# Reading a nanobody's interface with neocarzinostatin

Our target is neocarzinostatin: MQISSRLTKAGMLGFAAVAALAISTAPASAAAAVTASPSSGLADGQSVTVTGTGFPAGASVAVSQCRENTTCTDTLATVTVGADGSFSAPYTVHKQFAATDWSTGTATSVNVDCAVDQCQLVAYLDATGPVGAKISFG

Our starting binder is a nanobody: EVKLVESGGGLVQPGGSLRLSCAASGFTGTFKFMGWYRQTPGKQRDLVADINDDGNTRYGDSVKGRFTISRDNTKNTVYLQMNSLKPEDTAVYYCAAKKGWFPLMNYWGQGTQVTVSS

Predicted structure:
């Protein structure tokens, strides 16, 4: 490619430039992340704000409370990811809750106690996998 | 592109029955789980019933004995027979499905309104 000649001159090249075309586009989204606010000292039945970043714009995300990121309650919040790759939704957390264990292909109910297990608020899409924010109760 | 489309909602008197249907398109395999959730305004979605690809079913406590979930794996279609309907069953009902083992349903329909009112 004659960019070269230009690089040279194009020095533009230097600056030149042209490569910049696509390069000046916004970078790929950062890795998906979720936070909860507040995330510690929580009371049973408290509403927290779940925020996500780095998610695919326009996608519908399900959010739930889980033991770790695998055993989650069947009560879900759903939210659409904004054009900037972010979302915000309220979620009512519980110190103890019934959750579903899907690990054997048969859904079974288990009781989760967040004083014993590490609880998280988890957002999930096939594109991102589970993305969690740790929470703790007071 | 997977799409789930619910049908069969409507207005019914207490004690009446409705049958919901949900057809999935854009997927040629068999969903590991399909199910129904319901939501009232200002609340989160709660499980009504789910069914795995072997036909094992699970029901929410408030609907057990009154609702029956079934599925046709060859059509990727799930059904909910709702009998003995109560005003408390009034909600938007969402079809849901998942292909794999992750714990959250990740395909959703647009919802169908069920209203139980005298």
């Amino acid at each position: 490619m004659q960019i070269s000649s230009r690089l040279t001159k194009a020095g533009m090249l230097g600056f030149a430039a042209v490569a910049a075309l696509a390069i000046s586009t916004a970078p790929a989204s950062a890795a998906a992340a979720v936070t909860a606010s507040p995330s510690s000292g929580l009371a049973d039945g408290q509403s927290v704000t779940v925020t996500g970043t780095g998610f695919p714009a326009g996608a519908s995300v399900a959010v739930s409370q889980c033991r770790e990121n695998t055993t989650c309650t069947d009560t879900l919040a759903t939210v659409t990811v904004g054009a900037d790759g972010s979302f915000s939704a309220p979620y009512t957390v519980h110190k103890q809750f019934a959750a579903t264990d899907w690990s054997t292909g048969t859904a079974t109910s288990v009781n989760v106690d967040c004083a014993v297990d590490q609880c998280q608020l988890v957002a999930y899409l096939d594109a991102t996998g589970p993305v969690g924010a740790k929470i703790s109760f007071g | 592109e997977v799409k789930l489309v619910e049908s069969g909602g409507g207005l019914v008197q207490p004690g009446g029955s409705l049958r919901l249907s949900c057809a999935a398109s854009g997927f040629t395999g068999t969903f590991k789980f399909m199910g129904w959730y319901r939501q009232t305004p200002g609340k989160q979605r709660d499980l009504v019933a789910d069914i795995n690809d072997d036909g094992n079913t699970r029901y929410g406590d408030s609907v057990k004995g009154r609702f029956t979930i079934s599925r046709d794996n060859t059509k990727n279609t799930v059904y909910l027979q709702m009998n003995s309907l109560k005003p408390e069953d009034t909600a938007v009902y969402y079809c849901a499905a998942k292909k794999g083992w992750f714990p959250l349903m990740n395909y959703w329909g647009q919802g169908t309104q069920v209203t139980v009112s005298s």

The site combines target strands, carrying Cys72, Leu76 and Tyr124, with loops carrying Asp74, Trp102 and Asp126. The nanobody meets it with its framework as well as its CDR loops. Residues are numbered sequentially along each chain, not by an antibody scheme. All the structures and outcomes we discuss are computed rather than measured.

## 1. R58K

Does the binder attach better after R58K? No, it is predicted to attach far less well.

In CDR2, Arg58 forms a salt bridge with target Asp74, hydrogen-bonds to target Thr100 and rests against target Ala107. Lysine keeps the charge but has fewer hydrogen-bond donors. The mutant cannot be placed reliably on the target, so we cannot tell whether that matters. We keep the starting design.

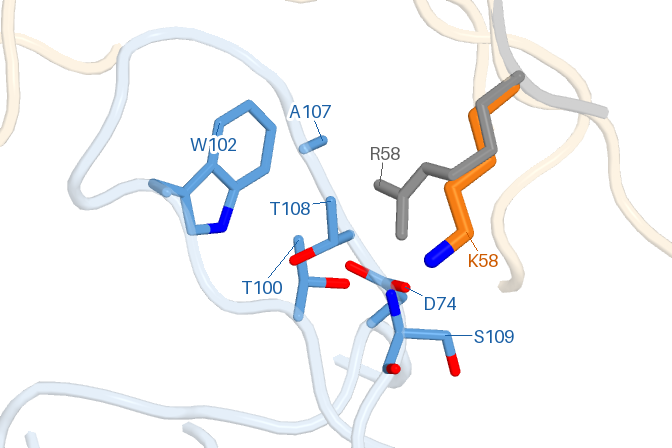
R58K laid onto the earlier pose, with the old side chain gray, the new one orange, and target residues including Asp74 and Thr100 blue. Here and below, any dashes link polar atoms that lie close in one sampled model; the discussion ignores those that don't recur across predictions.

## 2. W101T

Does W101T impair binding? No, it greatly improves predicted binding, and this mutant becomes the running best.

Trp101 in CDR3 lies against target Thr104 and Gly105, whereas threonine finds no lasting partner. Elsewhere, binder Trp108 gains target Thr78, and binder Phe33 loses target Ala107. The contacts hardly explain so large a gain, though perhaps the bulky indole hinders seating against this target loop.

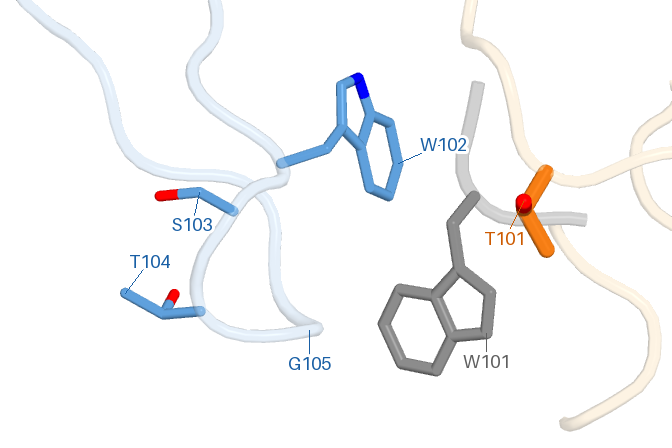
W101T beside the target stretch from Trp102 to Gly105.

## 3. K99H

Would you judge that K99H damages binding? It does; predicted binding suffers badly.

Lys99 in CDR3 only grazes target Asp126, and histidine makes no persistent contact. Since histidine is mostly neutral, we might infer a lost attraction to that aspartate, which can act without close contact.

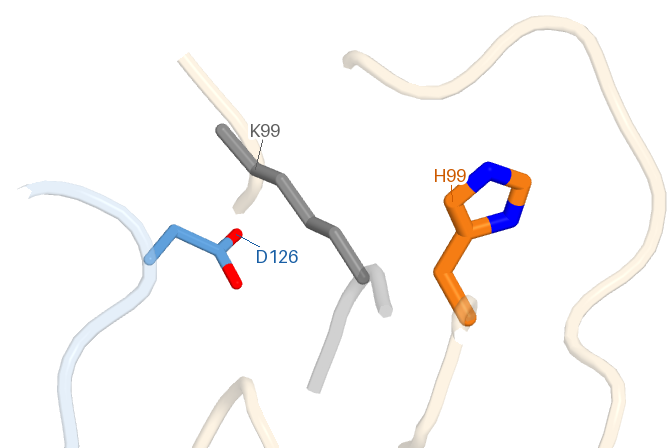
K99H near target Asp126.

## 4. R58N

Does the R58N mutant bind more tightly than the running best? No, it is expected to bind far less tightly.

Asparagine is short and uncharged, so it cannot reproduce Arg58's salt bridge to target Asp74. That is a plausible cause, but there is no dependable pose to confirm it.

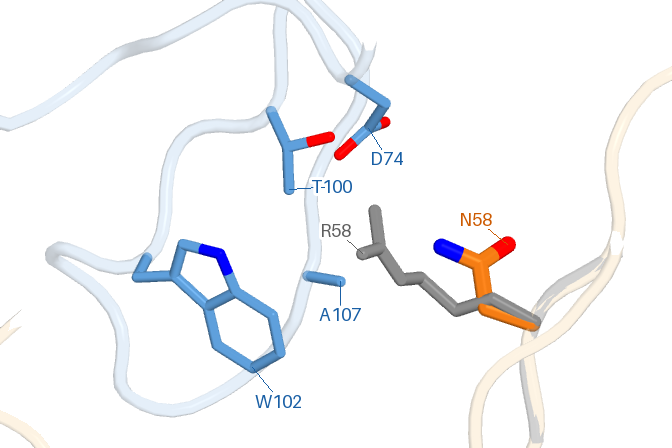
R58N laid onto the earlier pose, near target Asp74, Thr100, Trp102 and Ala107.

## 5. K99Y/L104W

Can you say whether K99Y/L104W helps the binder attach? It is predicted to attach less well.

In CDR3, Leu104 touches target Ala62, Cys72 and Tyr124. Tryptophan adds target Val63, Ser64 and Leu76, while Tyr99 has no stable partner. The pose shifts, and although contacts form elsewhere, framework Tyr37 and Gln44 lose packing against target Leu76, Thr75 and Tyr91. The larger ring may displace the framework, but losing Lys99 could also be responsible.

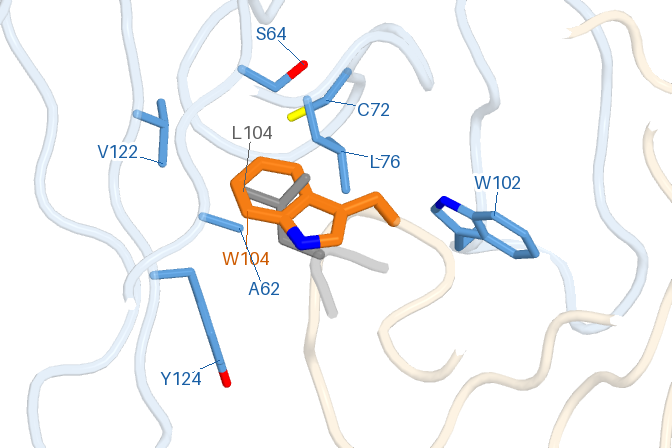
L104W among target Ala62, Ser64, Cys72, Leu76 and Tyr124.

## 6. R58K/P103Y/M105F

Is binding impaired by R58K/P103Y/M105F? No, modelled binding improves, and all three substitutions join the running best.

Lys58 keeps arginine's contacts, including the bridge to target Asp74, and adds target Trp102. In CDR3, Tyr103 loses proline's faint contacts with target Thr70 and Trp102, while Phe105, like methionine, just brushes target Ala62. Binder Asn52 gains target Trp102, and binder Asn56 gains target Gly105 and Thr106.

No single substitution can take the credit. Recall that R58K alone fared very badly in the starting design, so its effect seems to depend on context.

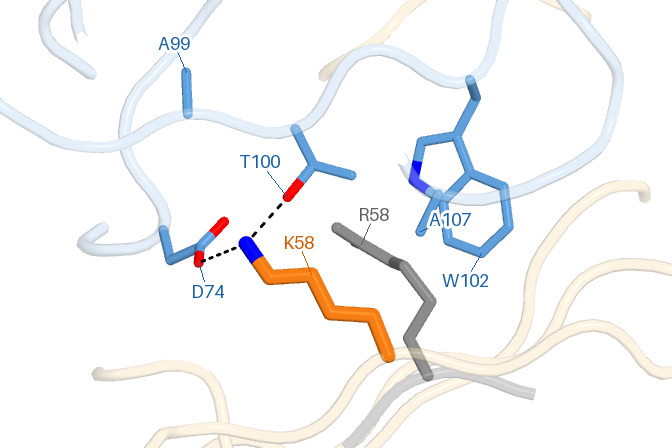
R58K with target Asp74, Thr100, Trp102 and Ala107.

## 7. D50F/Y103V

What is your assessment: does D50F/Y103V damage binding? It does; computed binding suffers.

Phe50 in CDR2 meets target Trp102, as aspartate did, and Val103 gains target Thr70 and Cys72. However, binder Lys58 loses target Trp102, and binder Asn56 loses target Thr106. Disturbing CDR2 may cost more than the new packing returns.

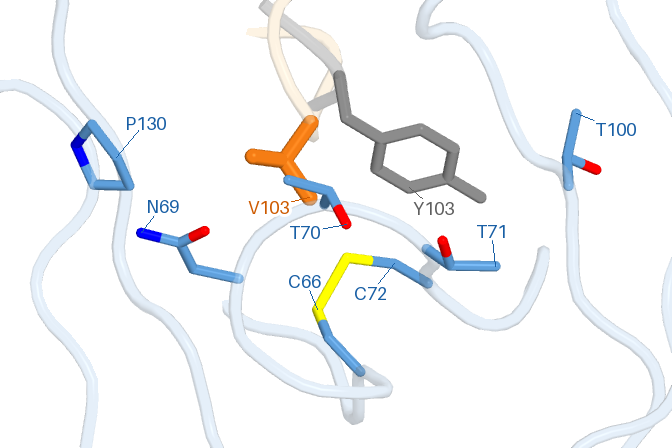
Y103V near target Asn69, Thr70 and Cys72.

## 8. N56D/F102S/Y103F

Does N56D/F102S/Y103F give a tighter grip than the running best? No, the predicted grip is much looser.

Asp56 loses asparagine's hydrogen bond to the backbone of target Gly105, plausibly because a carboxylate cannot donate one. In CDR3, Ser102 reaches target Tyr124, and Phe103 settles against target Asn69, Thr70, Tyr124 and Pro130, but Leu104 loses target Cys72. Added aromatic contact does not rescue this combination.

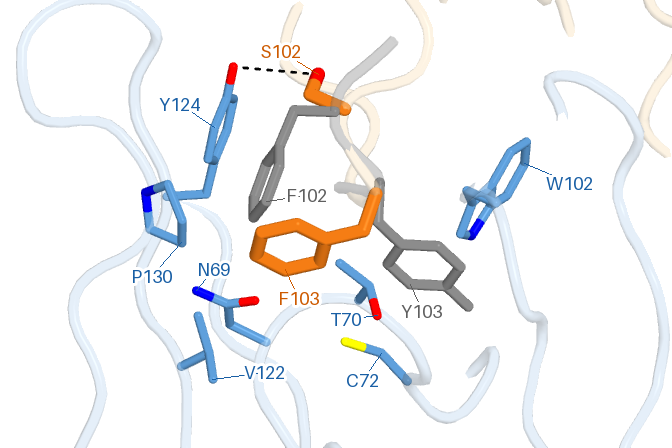
F102S/Y103F with target Asn69, Thr70, Tyr124 and Pro130.

## 9. D50V/N52A/Y107R

Would you say the binder attaches better after D50V/N52A/Y107R? No, it is expected to attach less well.

Val50 still meets target Trp102, and Arg107 turns tyrosine's hydrogen bond with target Asp126 into a salt bridge. Ala52, though, gives up target Trp102 and the hydrogen bond to target Gly105. Binder Gln44, Arg45 and Asn56 lose hydrogen bonds too, which may outweigh the new charge pair.

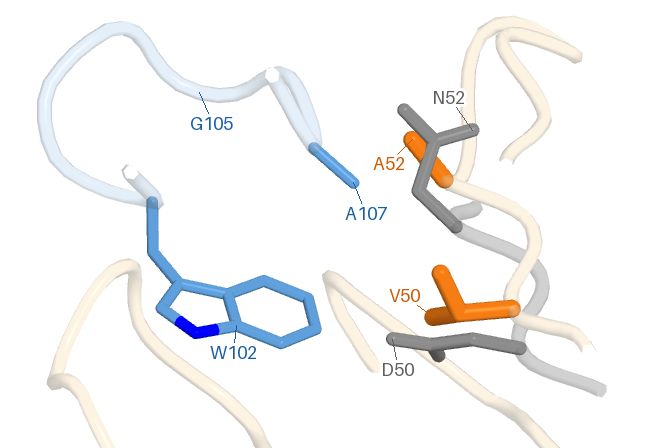
D50V/N52A beside target Trp102, Gly105 and Ala107.

## 10. F102V/Y103L

Does F102V/Y103L impair binding? No; predicted binding stays about the same, and the running best stands.

Val102 trades phenylalanine's glancing contacts with target Asn69 and Thr70 for target Tyr124. Leu103, unlike tyrosine, nestles against target Asn69, Thr70, Cys72 and Val122. The contacts do not tell us why this extra packing brings no gain.

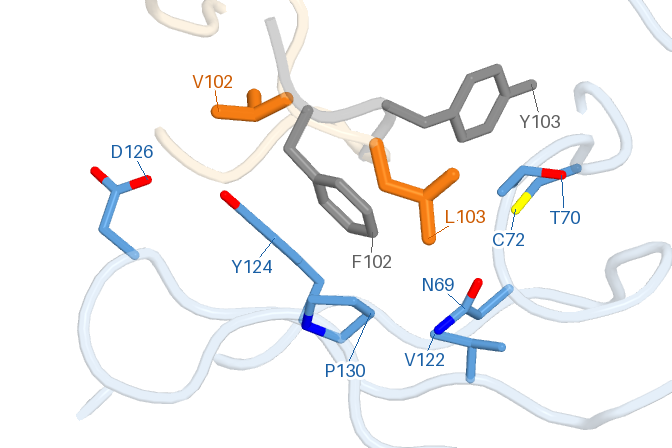
F102V/Y103L with target Asn69, Thr70, Cys72, Val122 and Tyr124.

## 11. K58R/F102P

Do you think K58R/F102P damages binding? It does; modelled binding weakens.

Arg58 retains the bonds to target Asp74 and Thr100, and Pro102 only skims target Thr70 and Trp102. Binder positions 50, 52 and 58 all lose that tryptophan, although binder Lys98 gains it. CDR2 may fit less snugly, through either substitution.

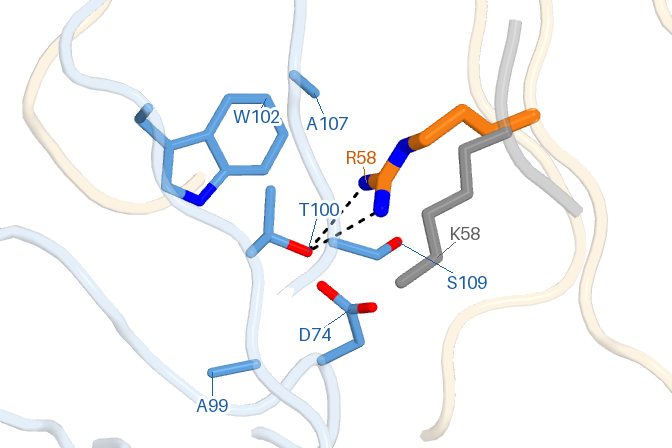
K58R near target Asp74, Thr100, Trp102 and Ala107.

## 12. N52L/Y103P

Does N52L/Y103P bind more tightly than the running best? No, the prediction is that it binds less tightly.

Leu52 stays against target Trp102, but its hydrocarbon side chain cannot keep asparagine's hydrogen bond to target Gly105. Pro103 gains target Cys72, while binder Asn106 loses its hydrogen bond to target Asp126. These polar losses are a plausible cause.

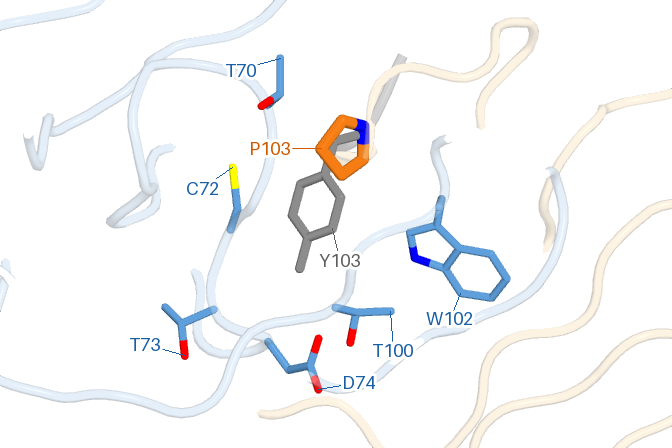
Y103P with target Thr70, Cys72 and Trp102.

## 13. F102N/Y103P

Can you tell whether the binder attaches better after F102N/Y103P? Yes, it is predicted to attach far better, and we carry both substitutions forward.

Asn102 leans on target Tyr124, where phenylalanine only brushed target Asn69 and Thr70. Pro103 replaces an unengaged tyrosine, meets target Thr70 and Tyr124, and hydrogen-bonds through its backbone to target Trp102. CDR1 gains target Gly105 and Thr106, while CDR2 gives up some contact with that loop.

Proline may hold CDR3 in a useful shape. Yet it also appeared in the losing N52L/Y103P, so the credit belongs to the pair.

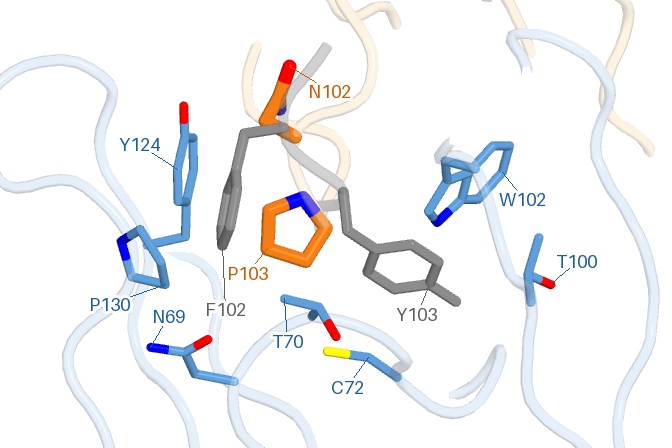
F102N/Y103P with target Thr70, Trp102 and Tyr124.

## 14. T101V

Does T101V impair binding? Yes, computed binding is impaired.

Thr101 now sits against target Trp102 and Ser103, and valine keeps only the serine. Binder Pro103 also loses its backbone hydrogen bond, and binder Phe33 loses target Ala107. Valine is about threonine's size, so we can infer that the hydroxyl helps organize this region.

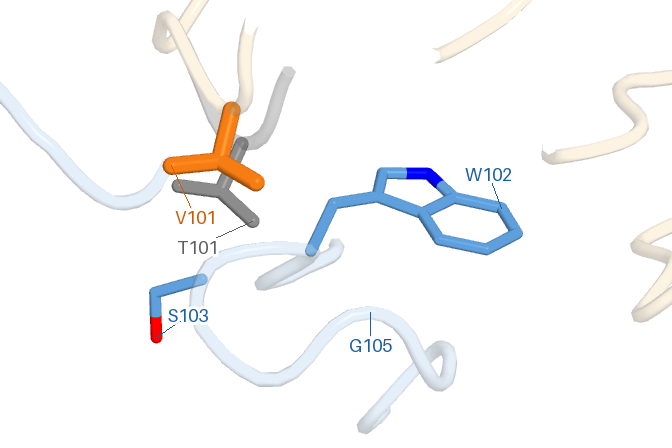
T101V beside target Trp102, Ser103 and Gly105.

## 15. T101D/F105S

Would you expect T101D/F105S to damage binding? It does; predicted binding suffers severely.

Thr101 and Phe105 both contact target Trp102 in the running best. Placing a charge beside that indole while removing an aromatic neighbor could be costly, but the mutant yields no trustworthy pose in which to check.

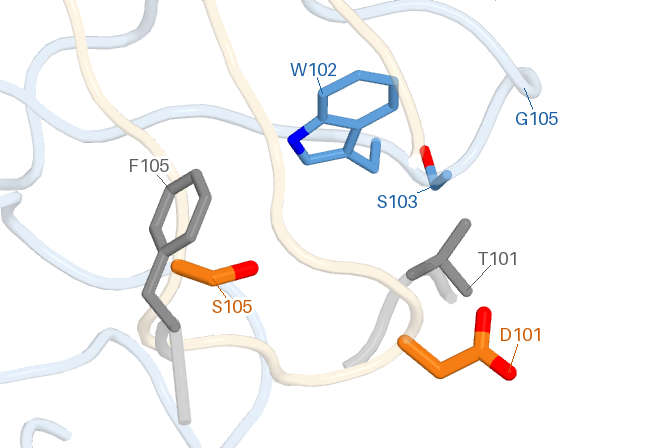
T101D/F105S with target Trp102, Ser103 and Gly105.

## 16. F33T/K58S/L104F

Does F33T/K58S/L104F hold the target more tightly than the running best does? No, it is predicted to hold far less tightly.

Binder Phe33 covers target Trp102 and Gly105 through Ala107, Lys58 pairs with target Asp74, and Leu104 fits among target Ala62, Val63, Ser64, Cys72 and Tyr124. The mutant removes a ring, removes a charge and adds bulk, respectively. Its placement is too uncertain for us to apportion blame.

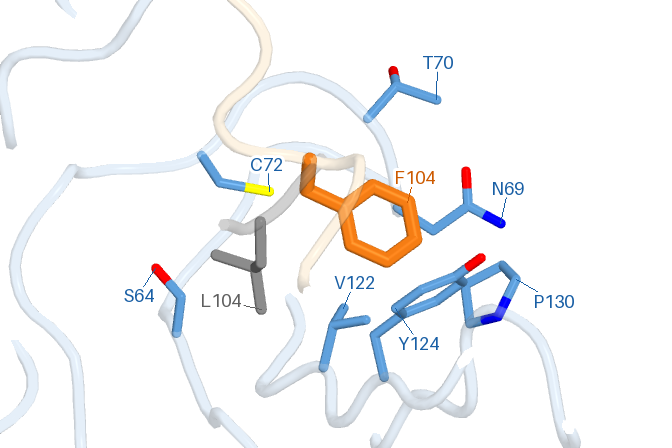
L104F near target Ser64, Cys72 and Tyr124.

## What does this target want?

The best design overall is mutant 13, which carries R58K/W101T/F102N/M105F relative to the start, with Pro103 restored. It is predicted to bind far better than the starting nanobody, and its interface is modelled with confidence.

Its sequence is: EVKLVESGGGLVQPGGSLRLSCAASGFTGTFKFMGWYRQTPGKQRDLVADINDDGNTKYGDSVKGRFTISRDNTKNTVYLQMNSLKPEDTAVYYCAAKKGTNPLFNYWGQGTQVTVSS

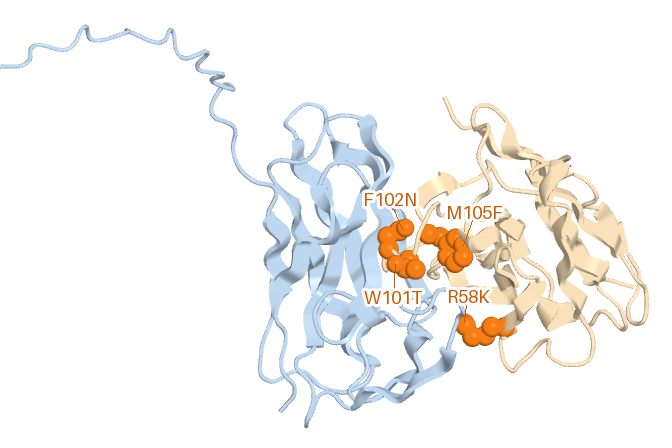
The whole final complex, with the target pale blue, the binder pale orange, and side chains that differ from the start as orange spheres.

The predictions favor a binder that surrounds target Trp102, here with Phe33, Asp50, Lys98, Thr101, Phe105 and the backbone of Pro103. At binder position 101 they prefer small, polar threonine to tryptophan or valine. They favor a positive side chain at 58 facing target Asp74, with lysine or arginine depending on context, and asparagines at 52 and 56 beside target Gly105 and Thr106.

Around target Tyr124, they favor binder Asn102 and Pro103 together, with leucine at 104. Near target Asp126, the favored design keeps Lys99 and the hydrogen-bonding Asn106 and Tyr107. Framework Tyr37, Gln44 through Leu47, and Trp108 line the target from Asp74 to Thr78, though no mutant tests them.

The predictions discourage removing the positive charge at binder position 58 or 99. From combined substitutions only, they also discourage stripping hydrogen-bond donors from CDR2, enlarging Leu104, or losing the rings at 33 and 105. Extra hydrophobic contact at 103 is not enough to improve predicted binding.